User: The target is chorismate mutase: MFVRAVRGATTVENNDALEIIDETRNLLEEMIKKNEIKQDDVASVVFTVTKELNAAFPAVAARQIGWTDVALMCMSEIDVPGSLEKCIRVLIHINTEKKNSEIQNVYLKGAKILRPDLAAES

The starting design is a 64-residue minibinder: GGEKELYSETIEESELSEEVKARLEKAVAEAKDNYVRVKFEEDGIRSVLRYYIDEKKYVLLYAK

A model of the two together, with the target as the first chain:
Amino acid sequence: MFVRAVRGATTVENNDALEIIDETRNLLEEMIKKNEIKQDDVASVVFTVTKELNAAFPAVAARQIGWTDVALMCMSEIDVPGSLEKCIRVLIHINTEKKNSEIQNVYLKGAKILRPDLAAES
Amino acid sequence: GGEKELYSETIEESELSEEVKARLEKAVAEAKDNYVRVKFEEDGIRSVLRYYIDEKKYVLLYAK
Repeated sequence: MFVRAVRGATTVENNDALEIIDETRNLLEEMIKKNEIKQDDVASVVFTVTKELNAAFPAVAARQIGWTDVALMCMSEIDVPGSLEKCIRVLIHINTEKKNSEIQNVYLKGAKILRPDLAAES
Repeated sequence: GGEKELYSETIEESELSEEVKARLEKAVAEAKDNYVRVKFEEDGIRSVLRYYIDEKKYVLLYAK
């Protein structure tokens, strides 16, 4: 059994509560599916949003999928000039038998540019 | 004004308008995953219907 982390990211078009929660939920469900995550194996989830996204806490999406016993924290992302805007990031810490090479990080929509380890378009 | 409340509710198919049902049928026919999303607005309320195909489960997300 190992402690591993799964990273995910997506973007929204608007600082809109429904959009933020819907897109965060979509991202979480993809992360869960690709990594076969079970709620009881989740140690914590950290969410960040870029500074202009303040219409809702993205952690609400985790509560909506039933993760009501999981430690959740929402934070503002560091405001580096020129960095990706309107971005929601998620870091899930899990207990798993998977090795780091078997973890599948998820980058959706405009957040696909956050895959520097791939450097490739496909 | 305060913050809008965010809702997530499991609903029944009968709670959907015929227009939303028709859009849902089309989305399911084109689906590549186990679920589809249909975004709509009725009575001034914007909503996202999430339909989980295998489970036949309807989840409505909205803010008001």

Where does it sit on the target?

Reply: All the structures and binding effects described here are computed, and none has been measured. The binder lays its β-sheet against a mostly helical site. There the target offers acidic D16, D22, E23, E29 and E30, basic R25 and K33, polar N26 and Q64, and nonpolar A17, L18, I21 and V60.

At the start, the binder's R37, K39, R46 and R50 form salt bridges with the acidic residues, and its D33 pairs with target K33. Binder L6, V48 and L61 provide packing, while S8, Y35 and Y52 make hydrogen bonds.

User: What does the mutation K39E do to the starting design?

Reply: K39E is predicted to be beneficial. On strand 2, the lysine pairs with target E23, whereas the glutamate sits near the like charge of target E19, which hardly explains a gain. Elsewhere, binder R50 picks up target E23, R46 packs against target L18, and L6 gains a backbone hydrogen bond to target Q64. Binder D33 leaves target E30 and K33, and Y35 loses its hydrogen bond to target N26. The benefit may come from this rearrangement. K39E is carried forward.

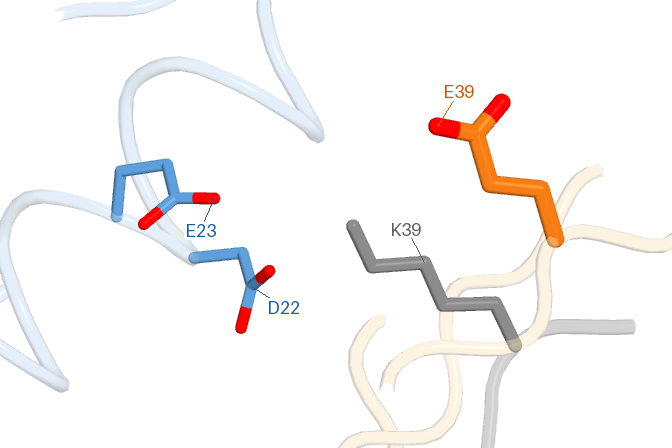
K39E, with the old side chain in gray, the new one in orange, and target D22 and E23 in blue. Throughout, dashed lines are the polar contacts of just the one model drawn; only those that persist from model to model count as bonds in the text.

User: What about adding K57N?

Reply: The predicted effect is strongly negative. Binder K57, on strand 4, forms a salt bridge with target E29, though it also lies near target R25. With asparagine, the binder has no reliable placement, which suggests that the attraction matters more than the repulsion.

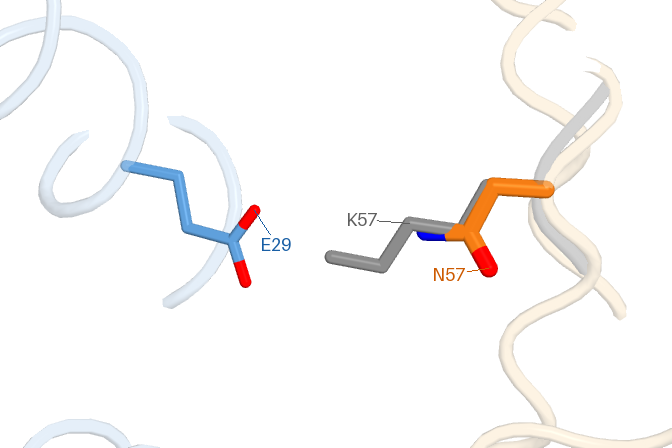
K57N laid onto the earlier design's pose, with target E29.

User: And R46V together with V48H?

Reply: The pair is predicted to weaken binding greatly. On strand 3, R46 pairs with target D16 and rests against L18, while V48 packs against target L18 and D22. The variant has no dependable pose. Valine cannot make the salt bridge, and histidine may be too bulky or polar for position 48, but their effects cannot be separated.

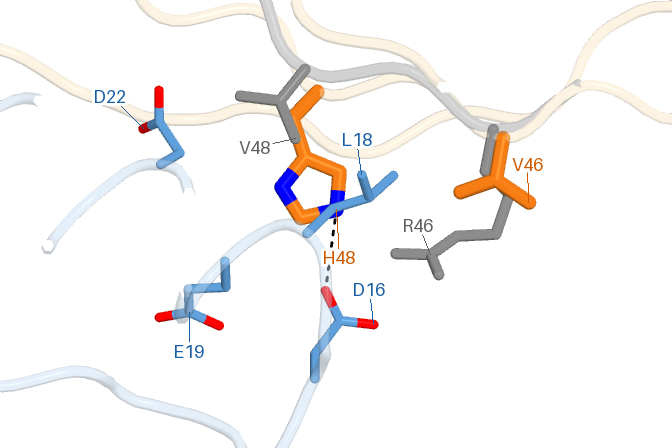
R46V and V48H, with target D16, L18, E19 and D22.

User: How does a design with R50H and E55P fare?

Reply: It is predicted to be highly deleterious. In the best design so far, R50 on strand 3 bridges to target D22 and E23 and lies against N26, and the loop residue E55 pairs with target K33. Neither replacement is likely to keep those charge pairs, and proline also restricts the backbone. Either could be why no clear binding mode emerges.

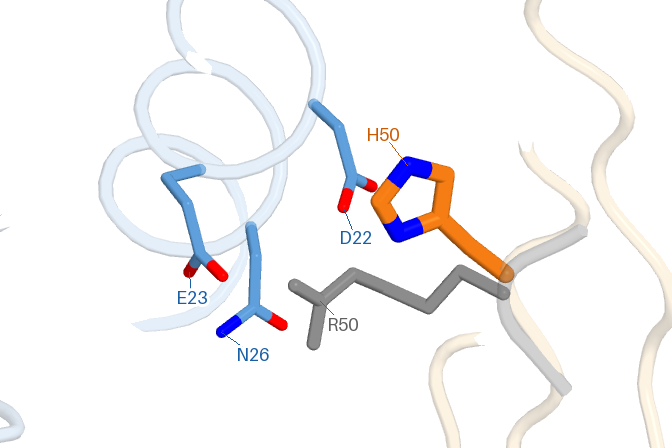
R50H overlaid on the earlier design's pose, with target D22, E23 and N26.

User: What happens with G1N and R50F?

Reply: Binding is predicted to weaken sharply, and the binder's position becomes uncertain. Its G1, in a loop, has no lasting target contact. Phenylalanine at 50 gives up the salt bridges to target D22 and E23 and offers no hydrogen bond in return. That is the likelier cause, though it is not isolated.

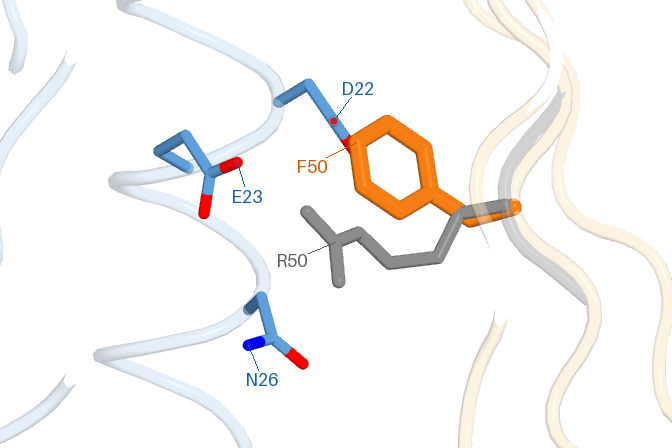
R50F placed on the earlier design's pose, with target D22, E23 and N26.

User: What about D33S alone?

Reply: D33S has a large negative predicted effect, leaving no trustworthy pose. This binder loop residue makes no steady target contact in the best design so far, so the contacts do not explain the result.

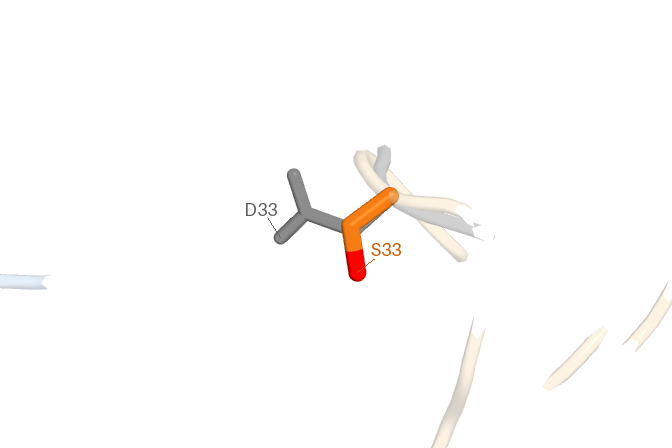
D33S laid onto the earlier design's pose, with no target residue close enough to draw.

User: And R50N alone?

Reply: R50N is predicted to be strongly deleterious. Arginine's contacts with target D22, E23 and N26 give way to an unresolved interface. Asparagine is polar but short and neutral, so the position probably needs more reach, charge or surface than it supplies.

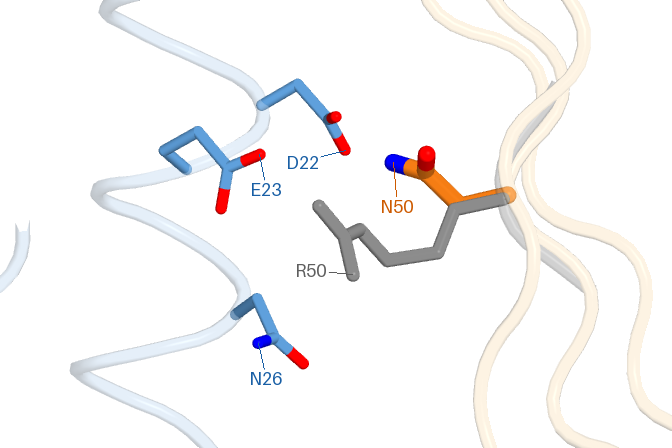
R50N superimposed on the earlier design's pose, with target D22, E23 and N26.

User: What does R46E do?

Reply: This charge reversal is predicted to weaken binding severely. It puts an acid where arginine pairs with target D16 and packs against L18, and the binder no longer docks convincingly. Repulsion from target D16 is a plausible reason.

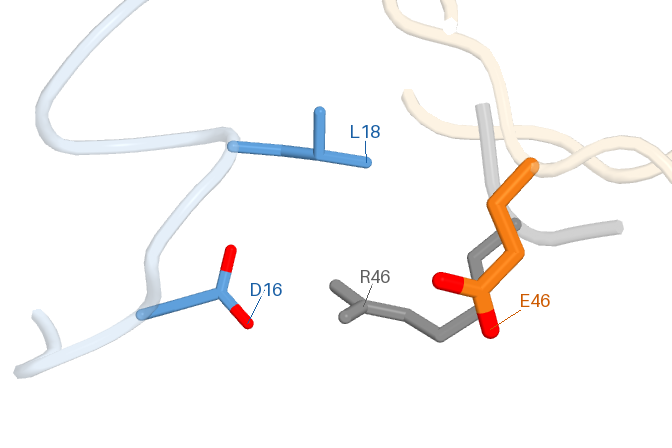
R46E, with target D16 and L18.

User: And R46M at the same position?

Reply: The predicted effect is again strongly negative, with no reliable pose. Methionine could in principle pack against target L18, but it cannot pair with D16. Since a neutral side chain also fares badly, the lost salt bridge seems a better explanation than repulsion alone.

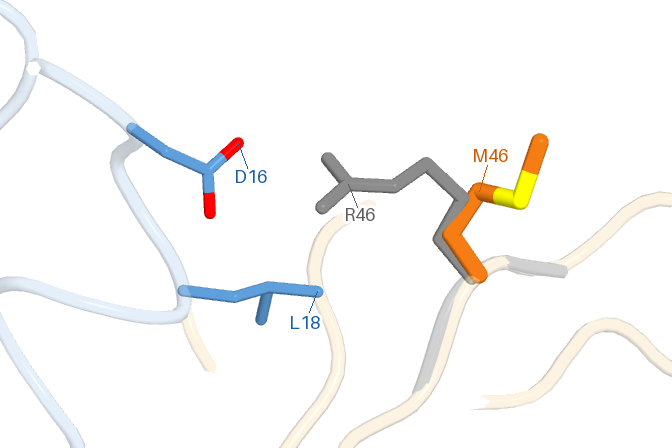
R46M laid onto the earlier design's pose, with target D16 and L18.

User: How about E5R with Y52R?

Reply: Together they are predicted to be very deleterious. Binder E5, on strand 1, has no steady target contact, while Y52 on strand 3 hydrogen-bonds to target N26. With both arginines, the binding mode is unclear. Losing the tyrosine may matter, but E5R could contribute too.

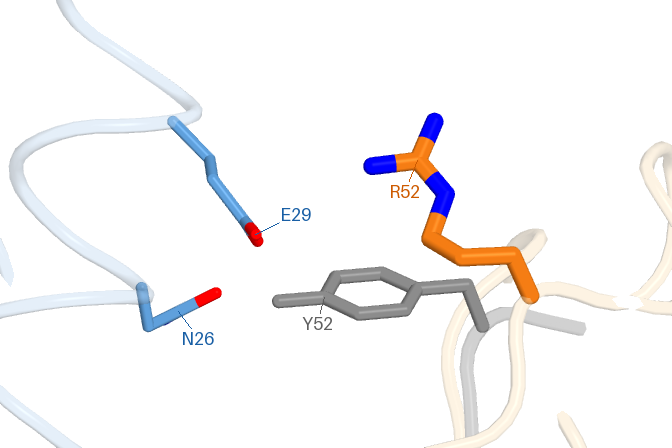
Y52R, with target N26 and E29.

User: What do E18K and R50W do?

Reply: They are predicted to strengthen binding. Binder position 18, in helix 1, has no steady target contact before or after. At 50, tryptophan trades the salt bridges to target D22 and E23 for a hydrogen bond to D22, and extends the packing from target N26 to R25 and E29 as well.

Its broad ring can cover those side chains while its NH donates a hydrogen bond. That combination may distinguish it from the smaller histidine and asparagine and from phenylalanine, which has no donor, although E18K's share is unknown.

Elsewhere, binder D33 returns to target K33 and the nearby E30, and Y35 regains target N26. Binder L6, S8 and Y52 lose their hydrogen bonds to target Q64, R25 and N26, respectively. The best design so far now carries E18K, K39E and R50W.

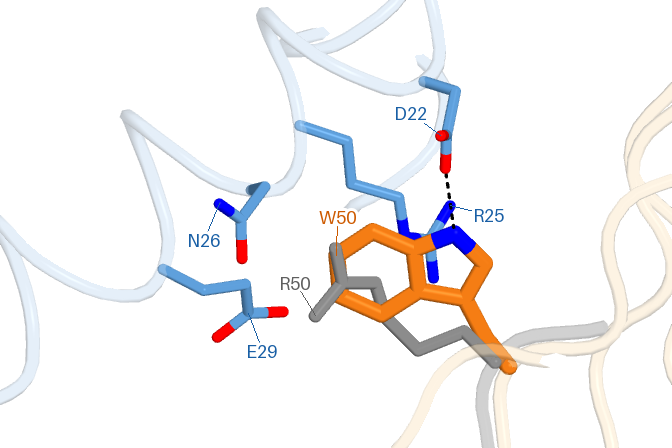
R50W, with the old binder laid onto the new pose beside target D22, R25, N26 and E29.

User: What if that design takes E5R and I11V?

Reply: The predicted effect is large and negative. Neither binder position 5 nor loop position 11 holds a target contact before or after, yet the pose shifts. Binder D33 moves from target K33 and E30 toward the like-charged E29, S8 leaves target Q64, and Y35 gains a hydrogen bond to target E29 and packing against I65. The contacts do not reveal what drives the shift.

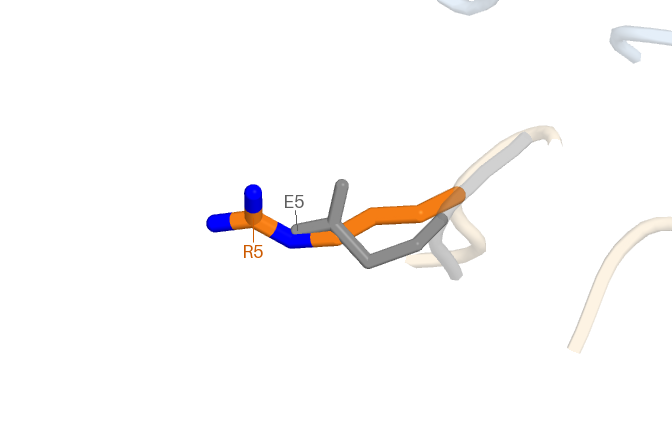
E5R, with the old binder laid onto the new pose and no target residue near enough to draw.

User: And D33S with R46I?

Reply: This combination is predicted to weaken binding greatly. It removes the charges that pair binder D33 with target K33 and binder R46 with target D16, and no credible pose remains. Isoleucine might replace arginine's packing against target L18, but not its charge. The result agrees with the earlier single mutations at both positions.

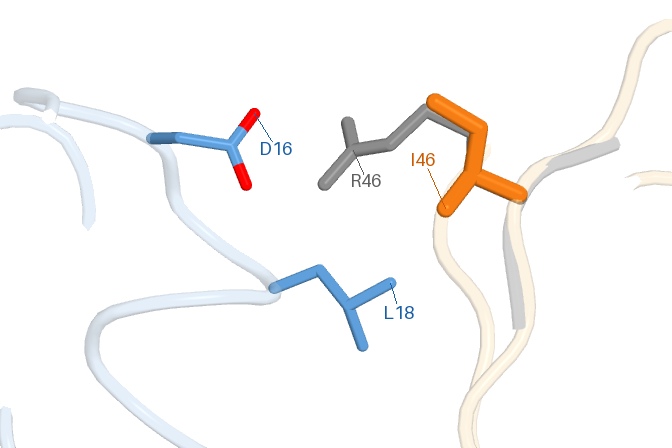
R46I overlaid on the earlier design's pose, with target D16 and L18.

User: What about D33F and W50A?

Reply: They are predicted to be highly deleterious, leaving the binder without a settled placement. Phenylalanine at 33 cannot form the salt bridge with target K33. Alanine at 50 lacks the ring that covers target R25, N26 and E29 and hydrogen-bonds to D22. Both losses may contribute.

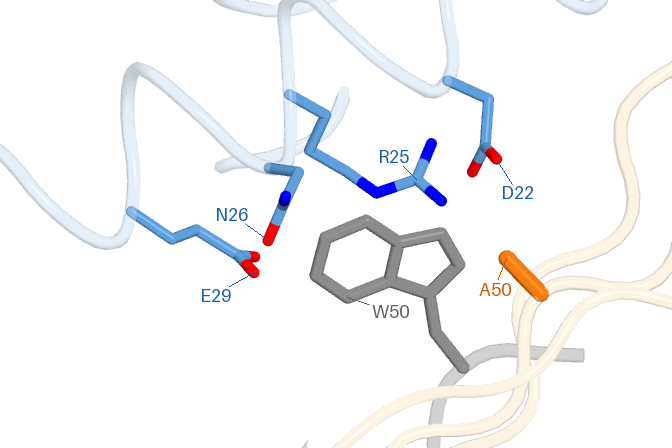
W50A, with target D22, R25, N26 and E29.

User: How do Y7F and Y35A fare?

Reply: Predicted binding is much weaker. Binder Y7, on strand 1, only grazes target Q64. Y35, on strand 2, hydrogen-bonds to target N26, including its backbone, and to E30, and it rests against E29. The variant cannot be placed with confidence. Removing the Y35 ring and hydroxyl is the likelier cause, though Y7F is not ruled out.

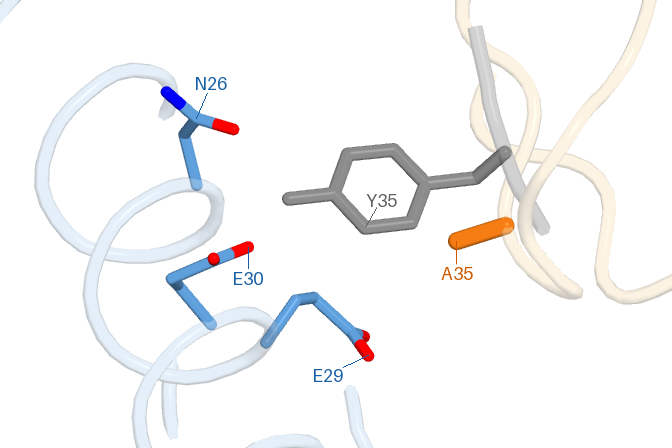
Y35A, with target N26, E29 and E30.

User: What does E39K do?

Reply: Restoring the lysine is predicted to be beneficial, and it is kept. Binder E39 has no steady target contact at this stage, whereas K39 forms salt bridges with target D22 and E23. The gain comes despite nearby target K109 and the loss of binder R46's packing against target L18.

Context may explain why opposite mutations both help. With binder R37 and R50 already near target D22 and E23, K39 may crowd the patch with positive charge. Once position 50 is a neutral tryptophan, those acids may have room for the lysine.

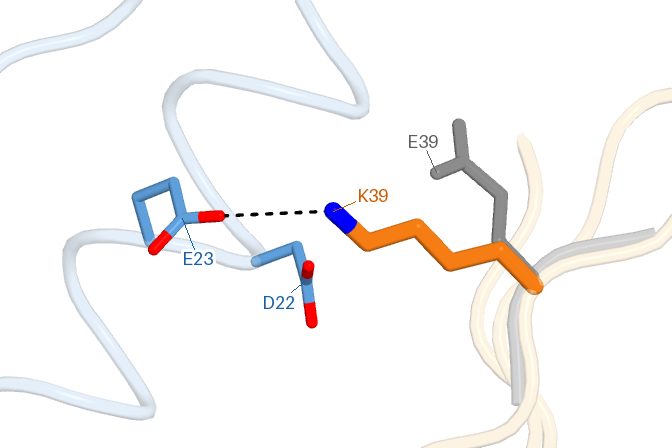
E39K, with target D22 and E23.

User: Which design is best overall?

Reply: The best is the design with E18K and R50W, and with position 39 back to lysine: GGEKELYSETIEESELSKEVKARLEKAVAEAKDNYVRVKFEEDGIRSVLWYYIDEKKYVLLYAK

It is predicted to bind far better than the starting design, and its interface is modelled with confidence.

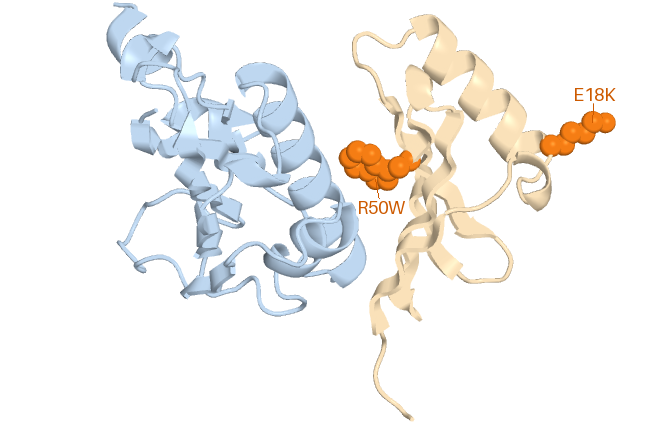
The whole final complex, with the target in pale blue, the binder in pale orange, and the side chains changed by E18K and R50W as orange spheres.

User: So what does this target want from a binder?

Reply: The predictions favor a sheet with aromatic residues beside a group of basic ones. Binder W50, Y35 and Y52 cover the target's helical surface around R25, N26 and E29, each combining a ring with a hydrogen-bonding group. Long, positive side chains meet the target's acids: binder R46 pairs with D16, and binder R37 and K39 with D22 and E23. That lysine is favored alongside W50 but not alongside R50. Binder D33 supplies an acid for target K33.

Around these, binder L6 packs against target A17, I21 and V60, V48 against target L18 and D22, L61 against target R25, and S8 against target Q64, though none of these positions is varied alone.

The predictions disfavor removing the charge at binder positions 33, 46 or 57, and placing a smaller neutral residue at 50. Replacing Y35 or Y52 also looks unfavorable, as does E5R, although that evidence comes only from paired mutations.